Designing a nanobody against a stress-response A/B barrel protein

The starting design is a nanobody modelled against a helical face of a stress-response A/B barrel domain-containing protein from Burkholderiales. Structures and binding effects throughout are computed predictions, and none has been measured.

Target sequence: MIKHIVMWNIRGETADKKRVSALFVKSRFETLIGVIPGLTSLEVGLDTSGVDYACDVVLYTEFADQQALENYATHPEHLRVKQEIGDLRISRYQVDYPWDVAETVERAI

Starting nanobody sequence: QVQLQESGGGLVQAGGSLRLSCAASGSISSGAFLGWYRQAPGKQREFVAISYKGVGVYAGSVKGRFTISRDNAKNTVYLQMNSLEPEDTAVYYCNVLQGTASYWGQGTQVTVSA

A model of the two together, with the target as the first chain:
């Protein structure tokens, strides 16, 4: 299983405009639930901390394997969501990592 | 189920104005996102504006020139386009997003001549 976690800052000169844009990004990504082969979990979170170093939005996804993640990158429905969001996302930070319960349990023993 | 029909497109000289209308045939939730997109020949459809609960957000290329608004009594969404440029030439599409359901109009042509 692969965890694919992306954070963005969102365009907006006021808190209201940033919030509307963030909610829109969330709503568009949620249209991918049940549509992308091998996408096993999807959640979009909006920051509530308000600290200077926080991003505005997080996309949390889980994929069955690396191939599913690679296929997602070019999937027509994902590309549609990117087009619909336009230039509302202004910076991007990302971490991808494998998750294997067997590796975690092995170290705990 | 929502059906959308755009109108108000046409030919206008650079520096001119147009107001696009999008009439909806079904109920639009107060929690819906209202939107305008455009597609120029040979290009992909691009984001222009969205509105949520009366707050409008715009693509960088149209900010300060375009205004999205809604008339709830007429069940109609508007795009006021001022200071039009030849680069604004496109088919303009209305969009409504309610939950995960997305509804699109058929589009209206806007042509801006130099």
């Amino acid at each position: 299983m692969i965890k694919h976690i992306v954070m963005w800052n969102i365009r907006g000169e006021t808190a209201d405009k940033k919030r509307v844009s963030a909610l829109f990004v969330k709503s568009r990504f949620e249209t991918l639930i049940g549509v992308i082969p091998g996408l096993t979990s999807l959640e979009v979170g909006l920051d509530t901390s308000g600290v200077d170093y926080a991003c505005d939005v997080v996309l949390y996804t889980e994929f069955a394997d690396q191939q599913a993640l690679e296929n997602y990158a070019t999937h027509p429905e994902h590309l549609r969501v990117k087009q619909e969001i336009g230039d509302l996302r202004i910076s991007r930070y990302q971490v991808d990592y494998p998750w294997d319960v067997a590796e975690t349990v092995e170290r705990a023993i | 189920q929502v059906q959308l029909q755009e109108s108000g497109g046409g030919l206008v000289q650079a520096g001119g104005s147009l107001r696009l209308s999008c009439a909806a045939s079904g109920s639009i939730s107060s929690g819906a996102f209202l939107g305008w997109y455009r597609q120029a020949p040979g290009k992909q459809r691009e984001f222009v504006a969205i509105s949520y609960k009366g707050v409008g957000v715009y693509a960088g290329s149209v900010k300060g020139r375009f205004t999205i608004s809604r008339d709830n009594a007429k069940n109609t969404v508007y795009l006021q386009m001022n200071s039009l440029e030849p680069e604004d030439t496109a088919v303009y599409y209305c969009n409504v997003l309610q939950g995960t359901a997305s509804y699109w109009g058929q589009g209206t042509q806007v042509t801006v001549s130099a």

Residues are numbered sequentially along each chain, without an antibody numbering scheme. Binder Phe33 in CDR1 rests on target Leu23, Phe24 and Ser27. In CDR2, Ile50 meets target Phe24, Tyr52 covers Val20 and Leu23, Val55 lies against Asp16, Lys17 and Val20, and Val57 touches Lys17. In CDR3, Leu97 sits on target Ser27 and Arg28. The framework also takes part: Tyr37 hydrogen-bonds to the backbone of target Glu84, Phe47 leans on Leu88, the Gly60 backbone hydrogen-bonds to Asp87, and Lys63 forms a salt bridge with Glu13.

Each round mutates the baseline, the best design so far, and is compared with it.

What does Phe33→Lys do in CDR1? Predicted affinity falls sharply. The ring lay across target Leu23, Phe24 and Ser27, and with lysine the nanobody has no reliable placement. A flexible, charged chain probably makes a poor cover for this largely nonpolar patch.

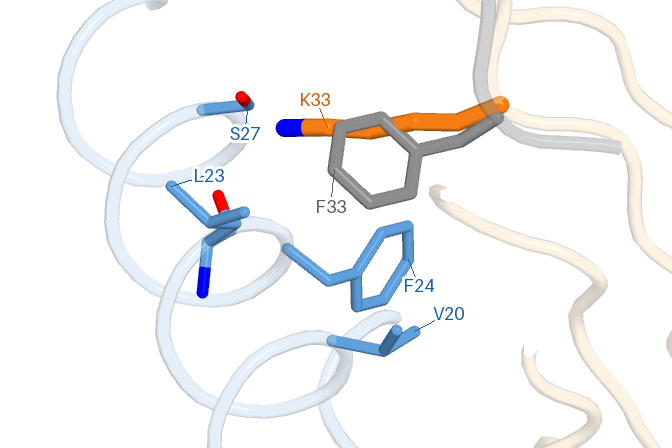
Phe33→Lys laid onto the earlier pose near target Val20, Leu23, Phe24 and Ser27, with the old side chain gray, the new one orange and target residues blue. These views use one predicted model apiece and draw its polar contacts as dashes; only those that persist from model to model count as bonds in the text.

How does Leu97→Asp fare in CDR3? It brings a predicted loss. Leucine rested on target Ser27 and Arg28, so an acid might be expected to pair with that arginine. Instead the nanobody shifts and the aspartate forms a salt bridge with target Lys17, which apparently does not repay leaving the original arrangement.

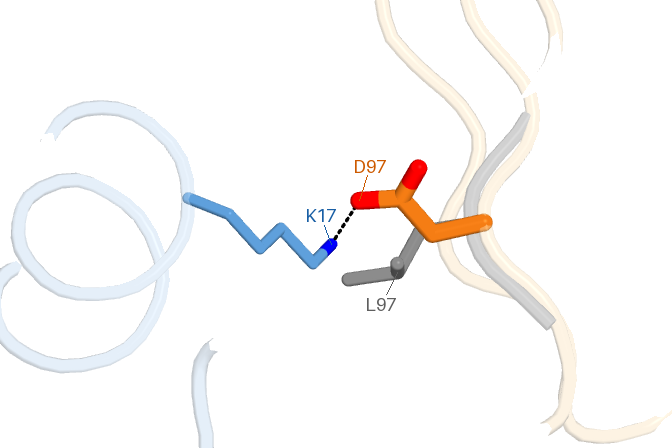
Leu97→Asp beside target Lys17, with the old binder laid onto the new pose.

What follows when Ile50→Gln and Tyr52→Leu are combined in CDR2? The predicted loss is large. Ile50 touched target Phe24 and Tyr52 covered Val20 and Leu23, but the variant cannot be placed with confidence. Added polarity at one position or the missing ring at the other could be responsible, and this round cannot separate them.

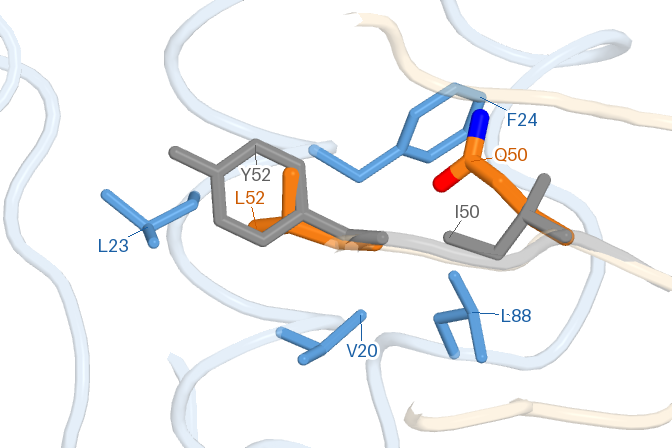
Ile50→Gln and Tyr52→Leu laid onto the earlier pose near target Val20, Leu23, Phe24 and Leu88.

What about Val55→Leu in CDR2 with Ser102→Gln in CDR3? Predicted affinity holds about level, so the baseline stays. In a different pose, binder residue 55 trades target Asp16, Lys17 and Val20 for Leu23 and Lys26. Ser102 only grazed target Arg28, and glutamine finds no lasting partner.

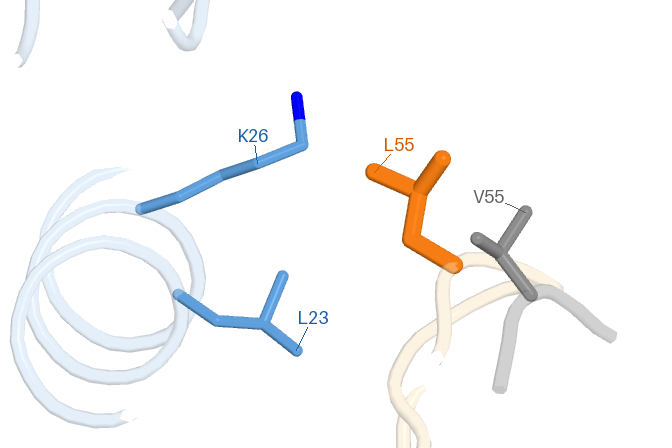
Val55→Leu near target Leu23 and Lys26, with the old binder laid onto the new pose.

What is the effect of Ile50→Arg? Predicted affinity drops steeply. Isoleucine offered target Phe24 a compact hydrocarbon surface, whereas the arginine variant settles into no dependable pose. Arginine can stack on aromatic rings, but its length and charge are probably hard to accommodate here.

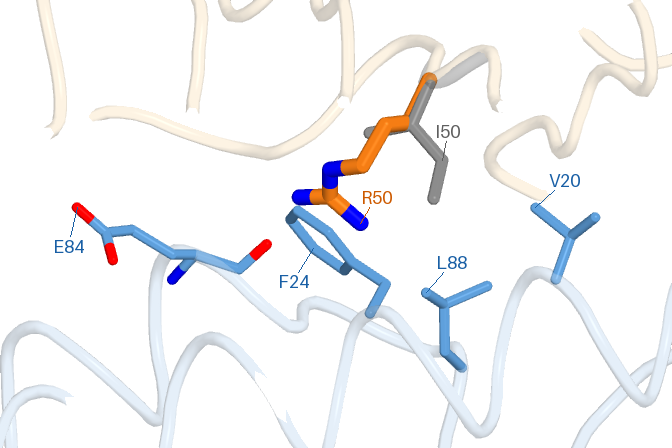
Ile50→Arg laid onto the earlier pose near target Val20, Phe24, Glu84 and Leu88.

How does Val55→Tyr compare with the baseline? The two are about even in predicted affinity. The pose changes, taking this position away from target Asp16, Lys17 and Val20 and setting the ring against Leu23, Lys26 and Leu46. One set of contacts seems simply to substitute for another, and valine is kept.

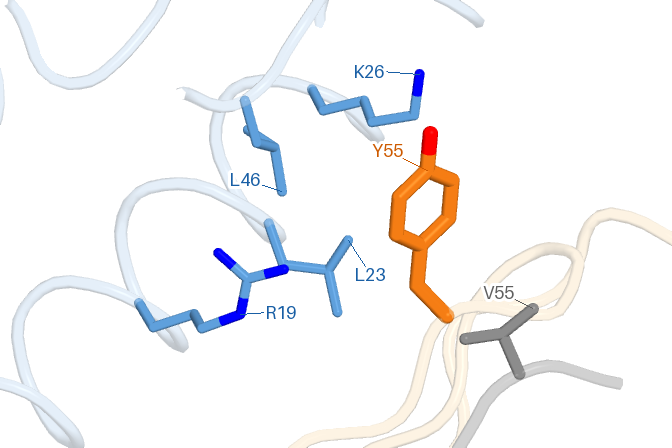
Val55→Tyr near target Arg19, Leu23, Lys26 and Leu46, with the old binder laid onto the new pose.

What happens with Ser102→Glu? Predicted affinity is essentially unchanged, and serine stays. It only brushed target Arg28, and although glutamate could in principle pair with that residue, it makes no steady contact in the different pose that results. This position appears peripheral.

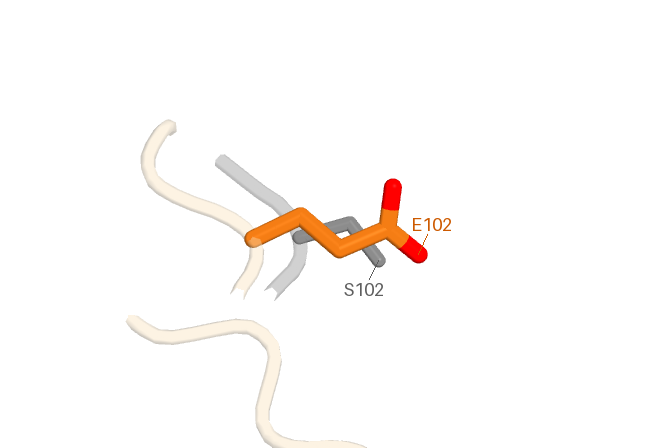
Ser102→Glu with the old binder laid onto the new pose and no target residue close enough to draw.

And Val55→Ile? There is no clear predicted gain or loss, so it is not adopted. Like leucine, isoleucine leaves target Asp16, Lys17 and Val20 for Leu23 and Lys26 in an altered pose. Each larger side chain tried here accompanies a repositioning, which suggests that the original niche suits something valine-sized.

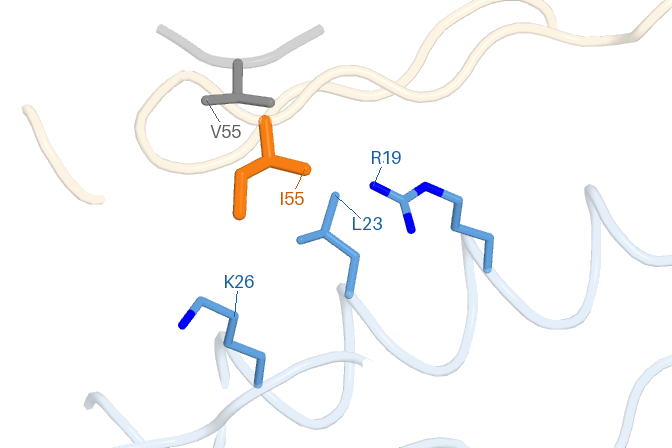
Val55→Ile near target Arg19, Leu23 and Lys26, with the old binder laid onto the new pose.

Where does Tyr52→Ser lead? It leads to a large predicted loss. The tyrosine ring spanned target Val20 and Leu23, and without it no convincing pose emerges. Serine retains a hydroxyl but little nonpolar surface, so the ring is probably what matters.

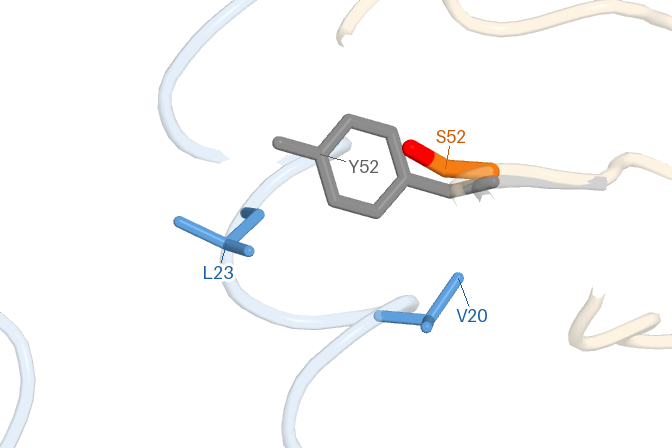
Tyr52→Ser laid onto the earlier pose near target Val20 and Leu23.

What do Ile50→Tyr and Leu97→Thr do together? Predicted affinity falls a long way. The original residues met target Phe24 and the Ser27 and Arg28 pair, respectively, and the double mutant's position is uncertain. One side chain grows while the other shrinks and becomes polar, so this round alone cannot assign the cause.

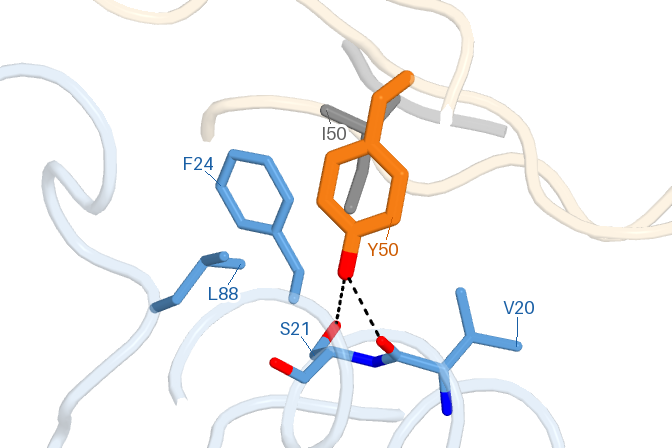
Ile50→Tyr near target Val20, Ser21, Phe24 and Leu88.

What does Ile50→Tyr do alone? Predicted affinity falls, though less severely. Tyrosine keeps the contact with target Phe24, adds Val20 and Leu88, and hydrogen-bonds to Ser21. These extra contacts do not explain a loss, although crowding is possible. The comparison suggests that Leu97→Thr deepened the previous round's drop.

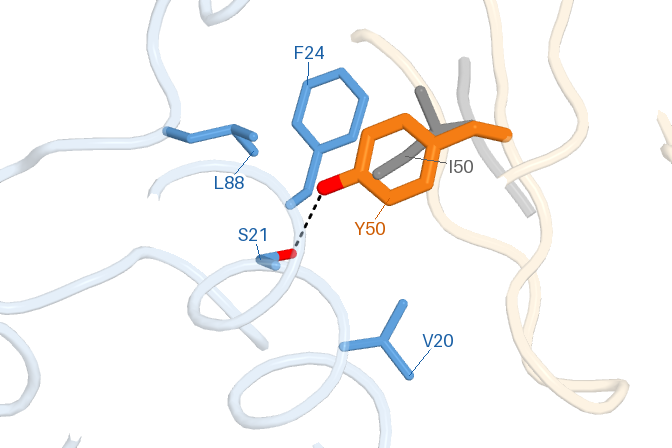
Ile50→Tyr beside target Val20, Ser21, Phe24 and Leu88.

How do Leu97→Lys and Ser102→Ile fare as a pair? They give a heavy predicted loss. Leu97 lay on target Ser27 and Arg28, which Ser102 only skimmed, and the variant has no trustworthy pose. Repulsion between lysine and that arginine is plausible, but neither mutation is tested alone.

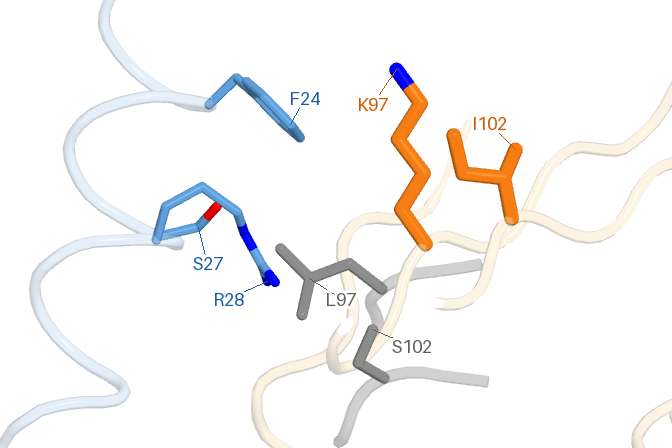
Leu97→Lys and Ser102→Ile near target Phe24, Ser27 and Arg28.

What comes of Val57→Lys in CDR2? The result is a steep fall in predicted affinity. Valine rested against target Lys17, and the lysine variant cannot be positioned reliably. A long, positive side chain is probably unwelcome so near target Lys17 and Arg11.

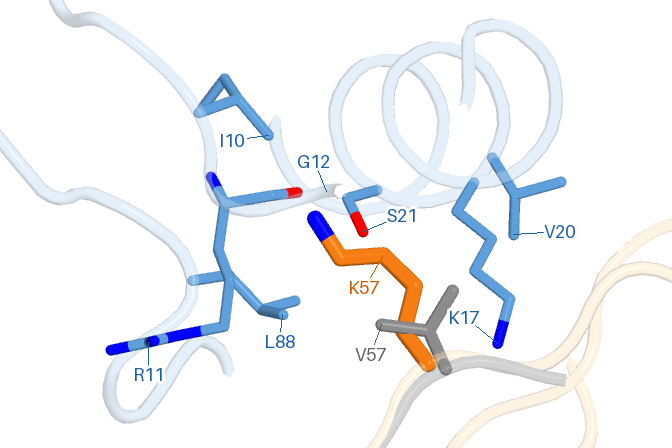
Val57→Lys laid onto the earlier pose near target residues including Arg11, Lys17, Val20 and Leu88.

What does Thr100→Gly do in CDR3? Predicted affinity rises, and this design becomes the baseline. Threonine only grazed target Glu30 and Thr31, and glycine has no persistent contact. Elsewhere, the backbone of binder Gly56 gains a hydrogen bond to target Lys17. The benefit may be indirect, through a small adjustment in how the nanobody sits.

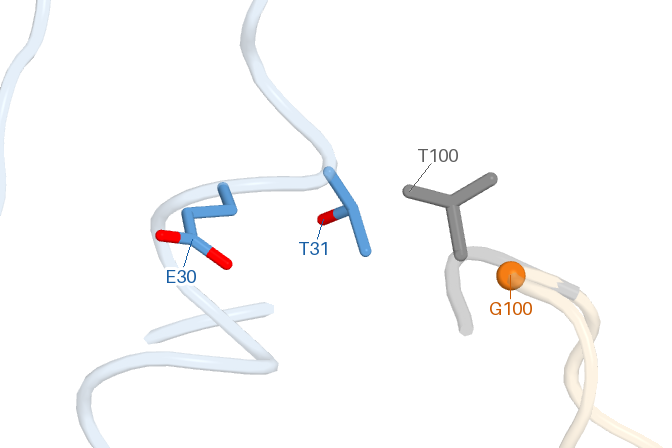
Thr100→Gly near target Glu30 and Thr31.

How does Phe33→Met perform on this baseline? Predicted affinity falls markedly. Methionine touches target Leu23 and Phe24 just as phenylalanine does here, but the pose differs. Taken with the lysine result, this suggests that the position needs a flat, rigid ring, and that nonpolar character alone is insufficient.

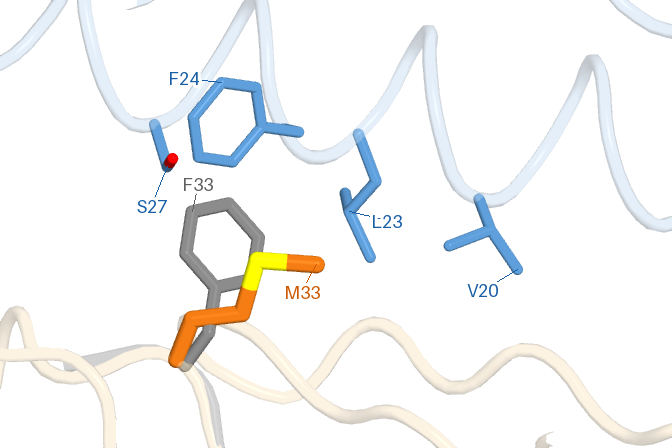
Phe33→Met near target Val20, Leu23, Phe24 and Ser27, with the old binder laid onto the new pose.

What about Val55→Pro with Val57→Phe? The pair yields a predicted loss. In a changed pose, binder residue 55 gives up target Asp16, Lys17 and Val20, while residue 57 moves from Lys17 and Val20 to Asp16, Arg19, Val20 and Leu23. Proline may constrain the loop or the ring may displace it, but their effects cannot be told apart.

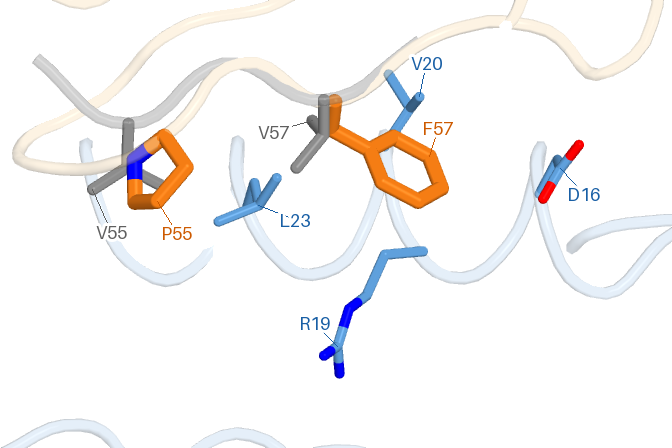
Val55→Pro and Val57→Phe near target Asp16, Arg19, Val20 and Leu23, with the old binder laid onto the new pose.

What is the outcome of Leu97→Phe? It is a predicted gain, and the mutation joins Gly100 in the baseline. Leucine was touching target Phe24 and Arg28, whereas the ring lies across Ser27, Arg28 and Thr31. Binder Phe33 also regains target Ser27, and binder Asn95 hydrogen-bonds to Arg28. An aromatic face can pack well against arginine, which may contribute.

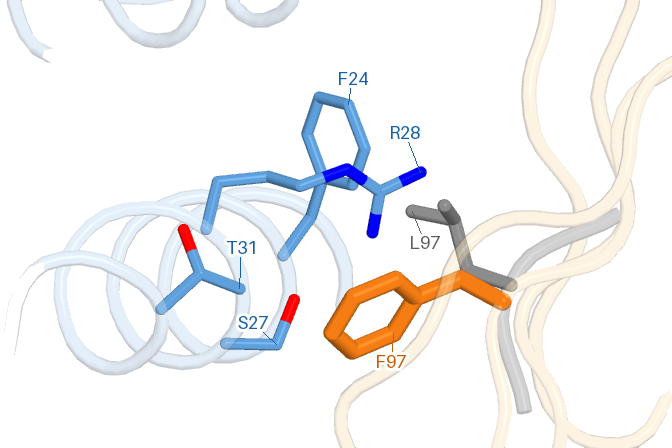
Leu97→Phe near target Phe24, Ser27, Arg28 and Thr31.

What then does Phe97→Asn do? Predicted affinity stays about the same, and phenylalanine is retained. Asparagine gives up target Ser27 and Thr31 but both touches Arg28 and hydrogen-bonds to it, while binder Asn95 loses its bond to that residue. A neutral amide thus seems able to engage the arginine about as usefully as a ring.

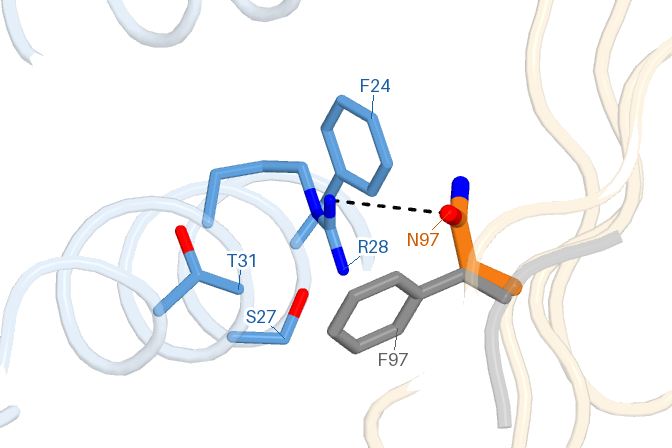
Phe97→Asn near target Phe24, Ser27, Arg28 and Thr31.

What happens when Gly31→Asp in CDR1 accompanies Gly100→Ile in CDR3? Predicted affinity rises, and both are carried forward. Binder residue 31 has no steady contact before or after, and residue 100 still only brushes target Thr31. Elsewhere, binder Phe47 gains target Gly86, Phe97 exchanges Ser27 and Thr31 for Phe24 and Glu84, and Asn95 loses its hydrogen bond to Arg28. The effect looks indirect and cannot be credited to either mutation alone.

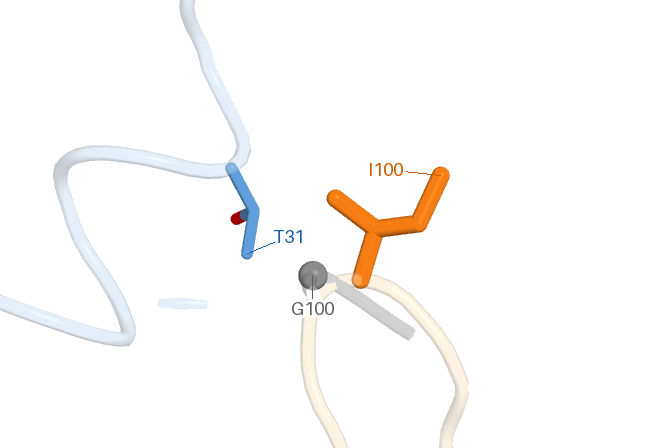
Gly100→Ile near target Thr31.

This design is the best overall, with a confidently modelled interface and a large predicted gain over the start. Its net mutations are Gly31→Asp, Leu97→Phe and Thr100→Ile.

Final nanobody sequence: QVQLQESGGGLVQAGGSLRLSCAASGSISSDAFLGWYRQAPGKQREFVAISYKGVGVYAGSVKGRFTISRDNAKNTVYLQMNSLEPEDTAVYYCNVFQGIASYWGQGTQVTVSA

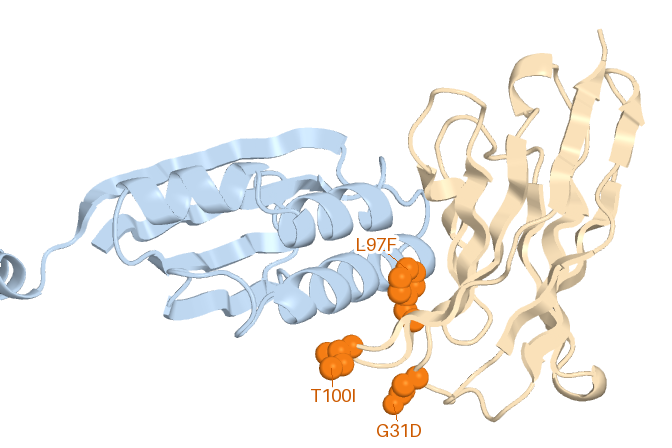
The whole final complex, with the target pale blue, the binder pale orange and side chains that differ from the start as orange spheres.

The predictions favor a binder that covers target Val20, Leu23 and Phe24 with well-fitted nonpolar side chains: aromatic rings at binder positions 33 and 52, a compact isoleucine at 50, and a small valine at 57 beside target Lys17. At 97, they favor phenylalanine against target Arg28, with asparagine comparable. Position 55 tolerates larger side chains in another pose without predicted benefit, and 102 offers little. Changes at the edge, as at 100, can help indirectly.

In the final model, framework residues Tyr37, Gln44, Phe47, Gly60 and Lys63 hold target Glu84, Gln83, Leu88, Asp87 and Glu13, respectively, though none was varied. The predictions argue against positive charge at binder positions 33, 50 and 57, aspartate and possibly lysine or threonine at 97, a bulky ring at 50, and removing the ring at 33 or 52.